Side-chain changes in a minibinder against an FeS cluster biogenesis protein

The target is an FeS cluster biogenesis domain-containing protein from the PVC group of bacteria. The site consists of several strands, their neighbouring loops and part of a helix, and the binder is a 92-residue miniprotein.

Target sequence: MSVSDTPALQLTEKAAQQIATLLGPDKAQKGLRVFVEAGGCSGLSYGMELNTRQPQDAELEQFGVKIFLDEEAASYLKGSVIDYADGLTGAGFRIQNPNARHTCGCGKSFEA

Starting binder: SPRYRFEVTLTDREGRPRTFSVTFRQERRSDGSYMLYIRFEFLGRLRPGRPPFPLFFVVPLEDRPMSPEEVRRYIEEELAELLLREAARLLQ

Modelled complex:
């Protein structure tokens, strides 16, 4: 698969459904916006919000949910997957980044 | 929007303390409701090169924001089990 054909960020179907629920009527105009900001243990961390597209964001759509990525986030998170983290009130999400130096069981397929 | 940061220590089922740094912010939506965004750093002993703690939460609120004390209580009462389970996965 070439770099041009690989989406920068993917949602699982479960994650997309939860985001759609949180967006509600705003889904027509908003999506999950992912960006990079200073801070966190590694000196960089990613931010996430339900918002409109910013002018320079790349736009993707998966399972009817829009995803907006700034240039830095698209590069840093290439190939990452956002999954839903089960079992609580509110919506918990987990990022699985294949480019991290450590790979663990969290990136494996899992049947419940 | 303003960001707030504090630490929370949760006790797992084996009695071990697990400490997280919490960053949260809130924003008012156009309909007058609020959305709370929470992310975490696990301050436990992890192997070198382990990625940052991967969970974040998006919590719809009604017509007022939570105070920092209310956010702490929400984490301790509603999110603790998931946070502890993910921390355990990272320590494997």
């Amino acid at each position: 698969m070439s770099v041009s054909d690989t989406p920068a960020l993917q949602l699982t179907e479960k994650a997309a459904q939860q985001i759609a629920t949180l967006l509600g009527p705003d889904k027509a105009q908003k999506g999950l916006r992912v960006f990079v900001e200073a801070g966190g243990c590694s000196g960089l961390s990613y931010g996430m919000e339900l918002n409109t597209r910013q002018p320079q964001d790349a736009e993707l759509e998966q399972f009817g949910v829009k995803i907006f990525l700034d240039e830095e986030a698209a590069s840093y998170l290439k190939g990452s997957v956002i999954d839903y983290a089960d079992g609580l009130t509110g919506a918990g999400f987990r990022i699985q980044n294949p480019n991290a130096r450590h790979t663990c069981g969290c990136g494996k397929s899992f049947e419940a | 929007s303003p960001r707030y940061r504090f630490e929370v220590t949760l006790t797992d089922r084996e009695g071990r303390p697990r400490t997280f740094s919490v960053t949260f912010r809130q924003e008012r939506r156009s309909d007058g409701s609020y959305m709370l965004y929470i992310r975490f750093e696990f301050l436990g002993r992890l192997r070198p090169g382990r990625p940052p703690f991967p969970l974040f939460f998006v919590v719809p609120l009604e017509d007022r924001p939570m105070s920092p004390e209310e956010v702490r209580r929400y984490i301790e009462e509603e999110l603790a089990e998931l946070l502890l389970r993910e921390a355990a996965r990272l320590l494997q």

All structures and binding outcomes here are computed, and none has been measured. Each design makes one mutation in the incumbent, meaning the best binder so far, and is compared with it. Target residues are labelled as such, and all others belong to the binder.

The first design makes Phe57Ala on strand 4, where the ring lies against target Ala91 and Gly92. It ranks better and becomes the incumbent. Alanine only grazes those residues, but the binder shifts and helix 1 gains contacts with target Thr89, Gly90 and Ala91, at the cost of a backbone hydrogen bond from Val58. The ring probably kept the helix away from this loop.

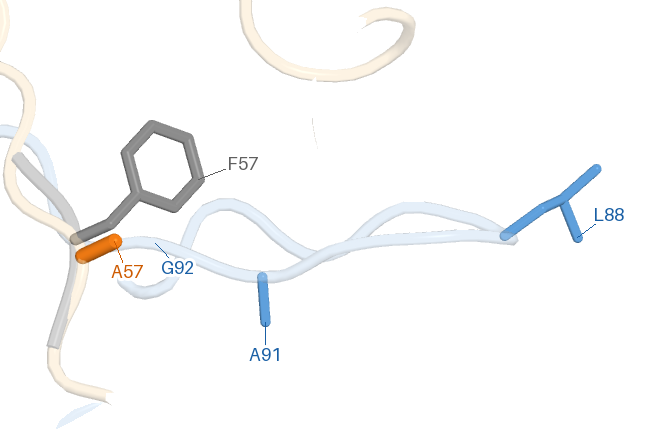
Phe57Ala beside target Leu88, Ala91 and Gly92, with the old side chain gray, the new one orange and target residues blue. Each close-up shows one of several predicted models, with close polar atoms joined by dashes; some don't hold up in repeat predictions, and the text doesn't count them.

Pro60Val replaces a strand 4 proline that rests on target Leu22. The design ranks far worse, and no reliable placement of the binder emerges. Proline may supply a backbone shape or compact fit that valine cannot.

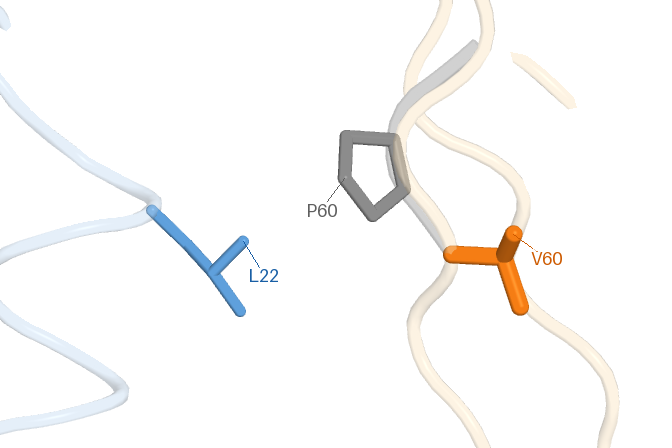
Pro60Val next to target Leu22.

Arg3Val changes a loop residue that forms a salt bridge with target Glu37. The ranking is essentially unchanged. Valine makes no lasting target contact and the binder shifts, so the bridge appears dispensable.

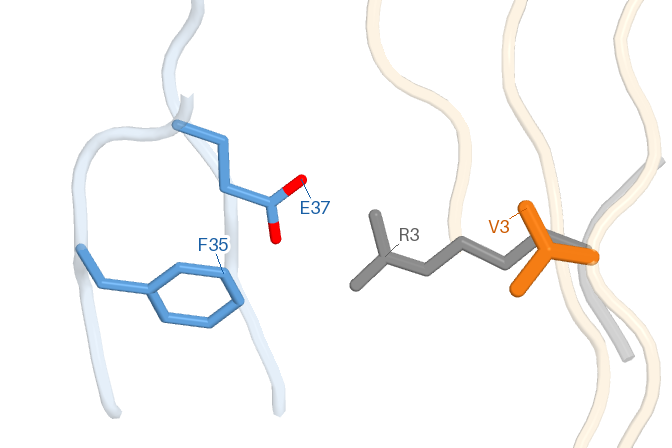
Arg3Val with target Phe35 and Glu37.

On helix 1, Glu86Ile replaces a glutamate that lies against target Arg94 and pairs with its charge. This ranks far worse. The modelled complex is too uncertain to read contacts from, but losing the charge pair is a plausible cause.

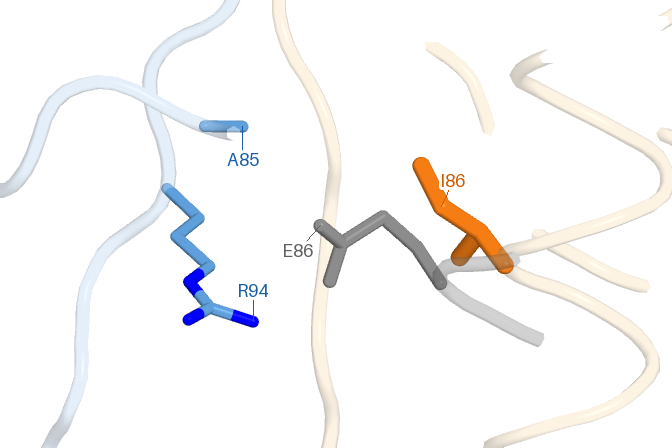
Glu86Ile near target Ala85 and Arg94.

Next door, Arg85Lys alters a residue with no stable target contact in the incumbent. The result ranks worse. Lysine has no such contact either, but the binder moves, losing the backbone hydrogen bond between Pro54 and target Ile95 among other changes. The local contacts do not explain why.

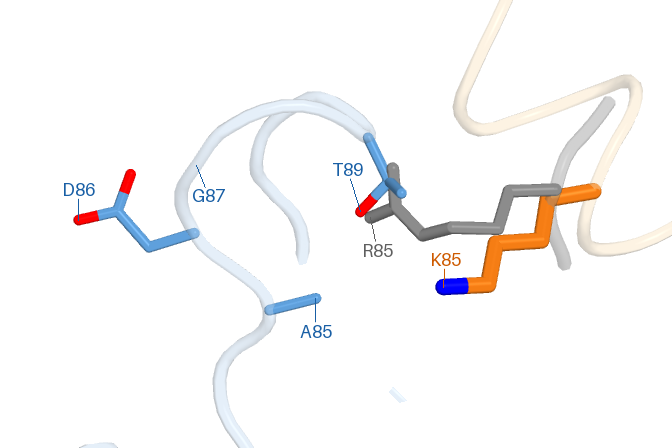
Arg85Lys alongside target Ala85, Asp86, Gly87 and Thr89.

Tyr37His sits on strand 3, where tyrosine leans on target Glu49 and hydrogen bonds to the backbone of target Leu50. It ranks worse. Histidine keeps both interactions, yet the binder repositions and Pro54 loses its backbone bond to target Ile95. Perhaps the shorter side chain reaches its partners only by disturbing the fit elsewhere.

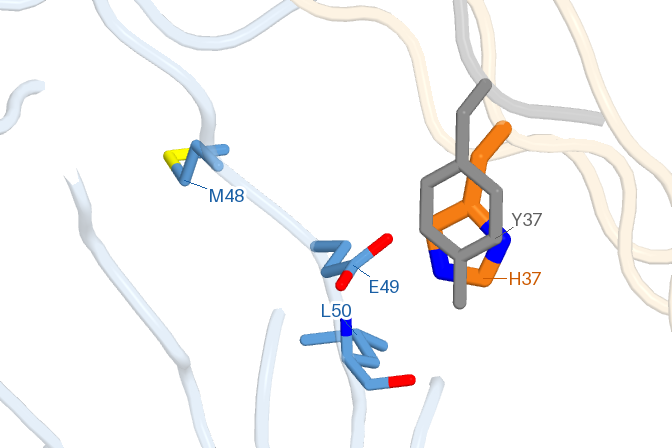
Tyr37His with target Met48, Glu49 and Leu50.

Ala57Leu enlarges the alanine that brushes target Ala91 and Gly92. The design ranks worse, so alanine stays. Leucine meets target Gly92, but Pro54 and Phe56 lose interactions with target Ile95, and Leu79 leaves target Gly90. With both leucine and phenylalanine behind alanine, the likely lesson is that bulk here hinders the seating of other residues.

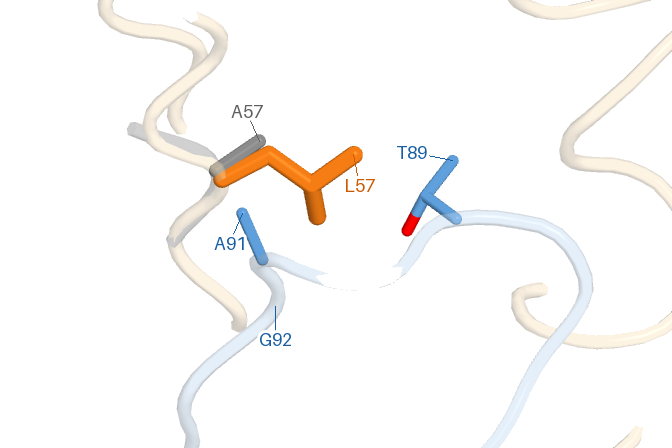
Ala57Leu beside target Thr89, Ala91 and Gly92.

Val58Met changes a strand 4 residue in contact with target Leu22, Leu50 and Phe93. This one ranks better and is carried forward with Ala57. Methionine keeps those partners and also reaches target Leu32 and Glu49, while its backbone hydrogen bonds to target Gly90. The binder shifts, giving up some contacts, including the Pro54 backbone bond, and gaining a backbone bond from Phe56 to target Gly92. The longer, flexible side chain probably fills this largely hydrophobic pocket more completely.

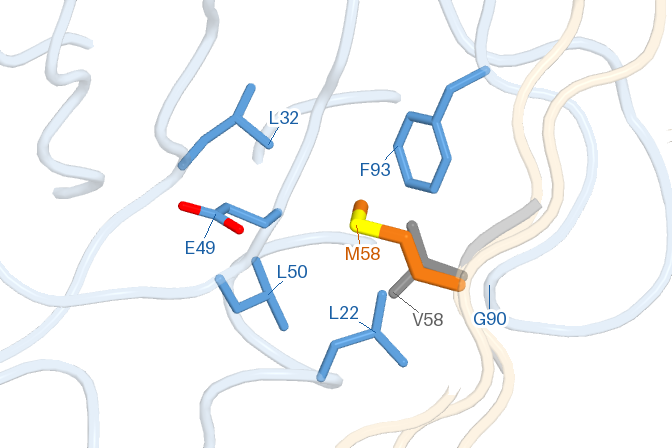
Val58Met among target Leu22, Leu32, Glu49, Leu50, Gly90 and Phe93.

Glu86Arg reverses the charge of the residue bridged to target Arg94. It ranks worse than the incumbent. Two positive side chains now sit close together, and Arg85 and Arg89 lose contacts too. Repulsion in place of attraction is the likely reason.

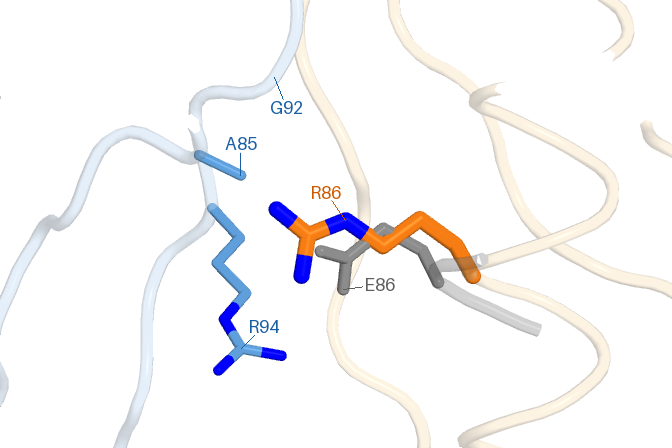
Glu86Arg with target Ala85, Gly92 and Arg94.

On strand 2, Arg25Lys changes a salt-bridge partner of target Glu49. The two designs rank about level, and the incumbent stays. Lysine forms the same bridge despite a shift of the binder.

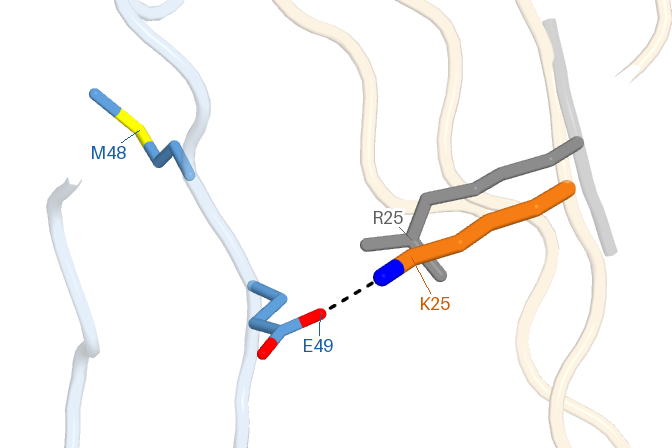
Arg25Lys near target Met48 and Glu49.

Arg25Phe puts an uncharged ring in place of that same bridging arginine. Again the ranking hardly moves. Phenylalanine only skims target Glu49, while Met35 and Tyr37 gain contacts with target Leu22 and Leu50, respectively. Either the bridge adds little or these contacts offset its loss.

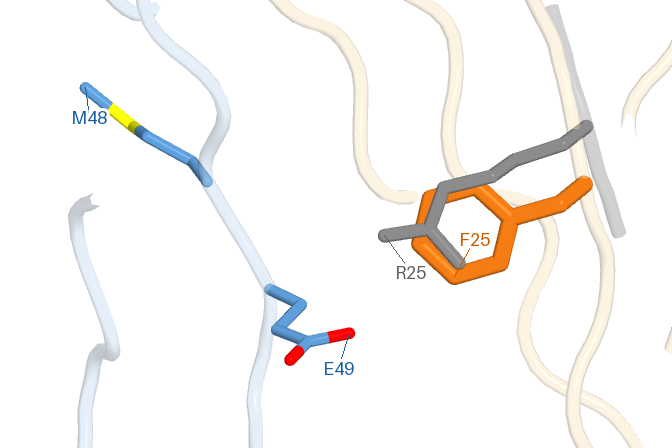
Arg25Phe near target Met48 and Glu49.

Met35Phe alters a strand 3 residue in marginal contact with target Leu22 and Leu50. It ranks about the same and is not kept. The ring settles against both leucines, while Met58 loses touch with target Glu49. Extra hydrophobic contact here apparently brings no net benefit.

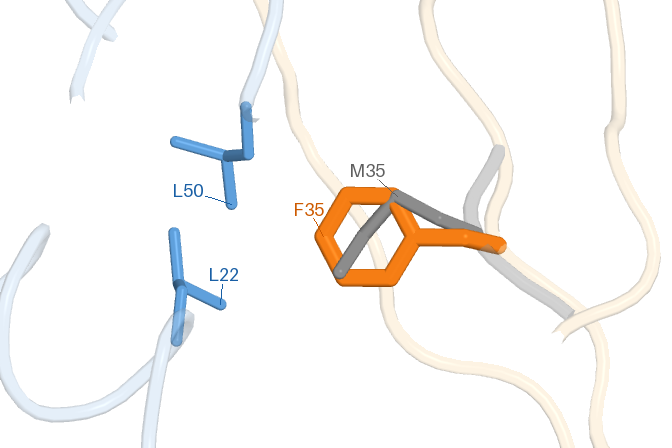
Met35Phe with target Leu22 and Leu50.

Arg85Glu replaces an arginine that, in the current incumbent, hydrogen bonds to the backbone of target Asp86. The ranking holds steady, and arginine stays. Glutamate finds no stable partner, and Phe56 and Met58 lose some contacts without an evident penalty. Since lysine ranks worse in an earlier background, charge alone does not explain this position.

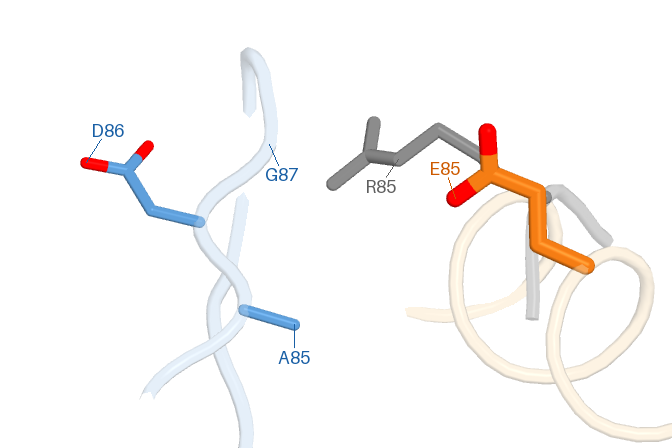
Arg85Glu beside target Ala85, Asp86 and Gly87.

Arg3Lys revisits the loop arginine paired with target Glu37. There is no real difference in rank, so the incumbent remains. Lysine preserves the bridge, although the valine result suggests that it is not needed.

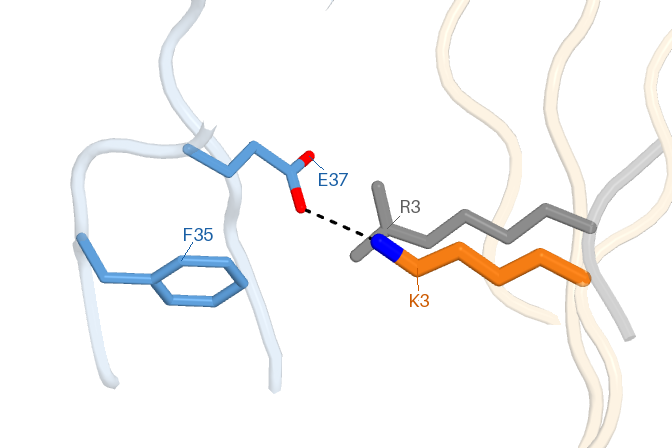
Arg3Lys with target Phe35 and Glu37.

Phe53Glu lies in the loop before strand 4, where the ring contacts target Ile95 and Gln96. The design ranks better, and Glu53 joins Ala57 and Met58 in the incumbent. Glutamate keeps only the contact with target Gln96, but Pro54 regains its backbone bond to target Ile95 and Leu55 meets target Arg94. As no new salt bridge appears, the gain may come from the loop lying more closely along the target strand without the ring.

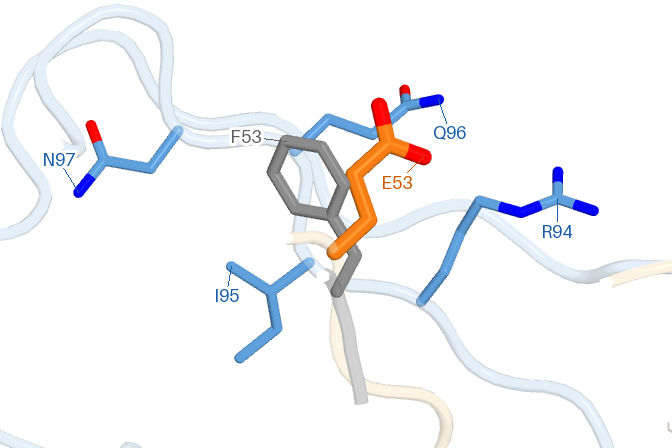
Phe53Glu alongside target Arg94, Ile95, Gln96 and Asn97.

Pro60Tyr puts a large aromatic residue where proline meets target Leu22. It ranks worse. Despite its size, tyrosine makes only glancing contact with that leucine. Together with the valine result, this suggests that proline's particular shape matters.

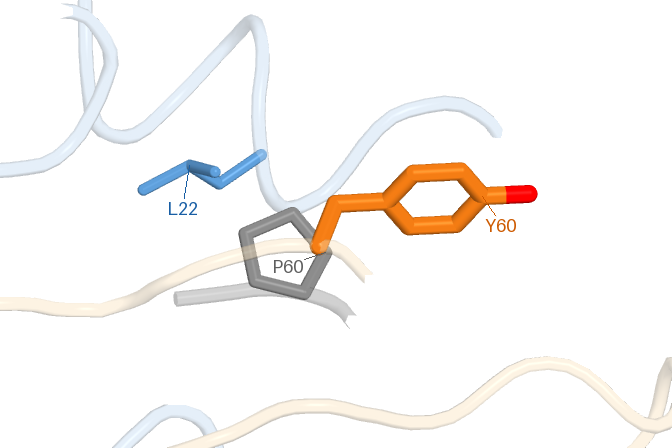
Pro60Tyr next to target Leu22.

Glu86Tyr exchanges the acidic partner of target Arg94 for a neutral ring. This also ranks worse. Tyrosine has no persistent target contact, and the Pro54 backbone bond and the contact between Leu55 and target Arg94 disappear, as does a salt bridge from Arg39 to target Glu37. Every replacement tried at position 86 removes the negative charge, which is probably the common problem.

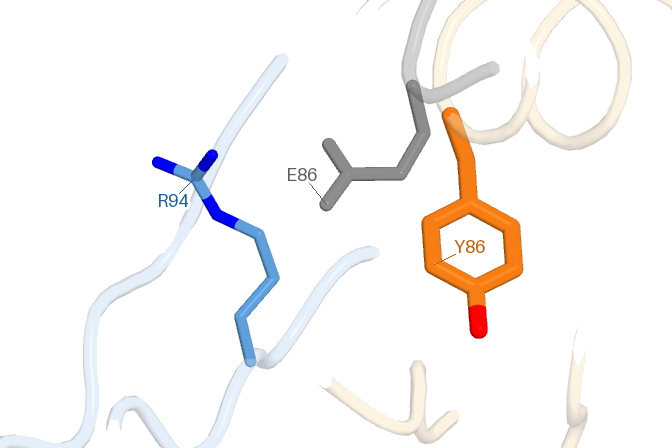
Glu86Tyr with target Arg94.

Phe56Asn changes a strand 4 residue that contacts target Tyr46, Gly47, Met48, Phe93 and Ile95 and makes backbone hydrogen bonds to target Gly92 and Phe93. The design ranks worse. Asparagine retains only the contact with target Met48 and the backbone bond to target Phe93. A small polar amide presumably cannot cover this broad, mostly nonpolar patch.

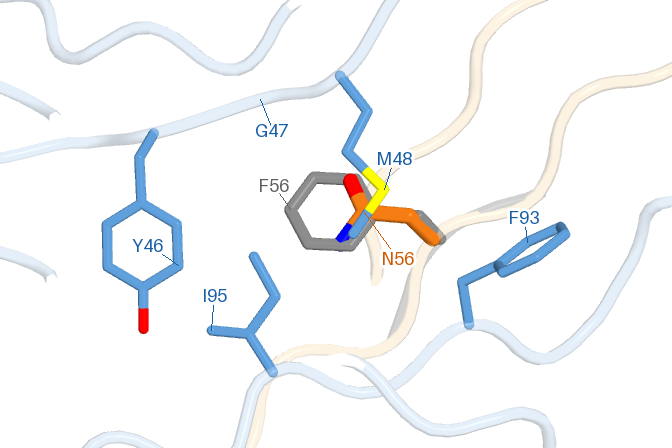
Phe56Asn among target Tyr46, Gly47, Met48, Phe93 and Ile95.

The best design overall carries Phe53Glu, Phe57Ala and Val58Met. It ranks far better than the start, and its interface is predicted with confidence.

Final binder: SPRYRFEVTLTDREGRPRTFSVTFRQERRSDGSYMLYIRFEFLGRLRPGRPPEPLFAMVPLEDRPMSPEEVRRYIEEELAELLLREAARLLQ

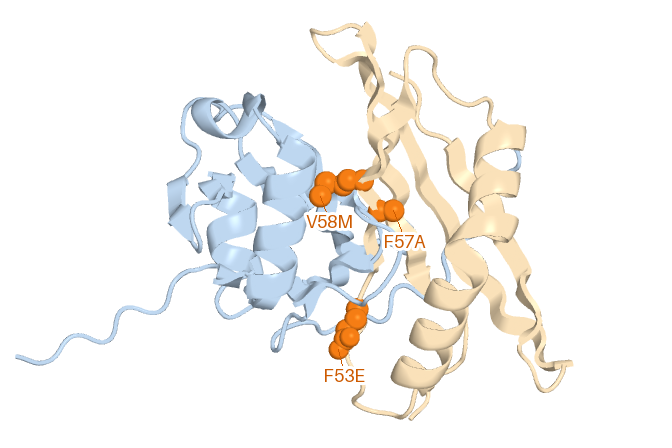
The final complex, with the target pale blue, the binder pale orange and side chains that differ from the start as orange spheres.

For this target, the predictions favor an interface built around strand 4 and its preceding loop, with backbone hydrogen bonds to the target stretch from Gly90 to Ile95. The preferred side chains are a large hydrophobic ring at binder position 56, a small residue at 57, a long, flexible hydrophobic one at 58 and proline at 60. Glutamate is favored over phenylalanine at 53, tyrosine over histidine at 37, and glutamate at 86 opposite target Arg94.

Positions 3, 25 and 35 tolerate the mutations tried, while position 85 gives mixed results. The predictions argue against bulk at 57, a small polar residue at 56, replacing Pro60, and removing or reversing the charge at 86.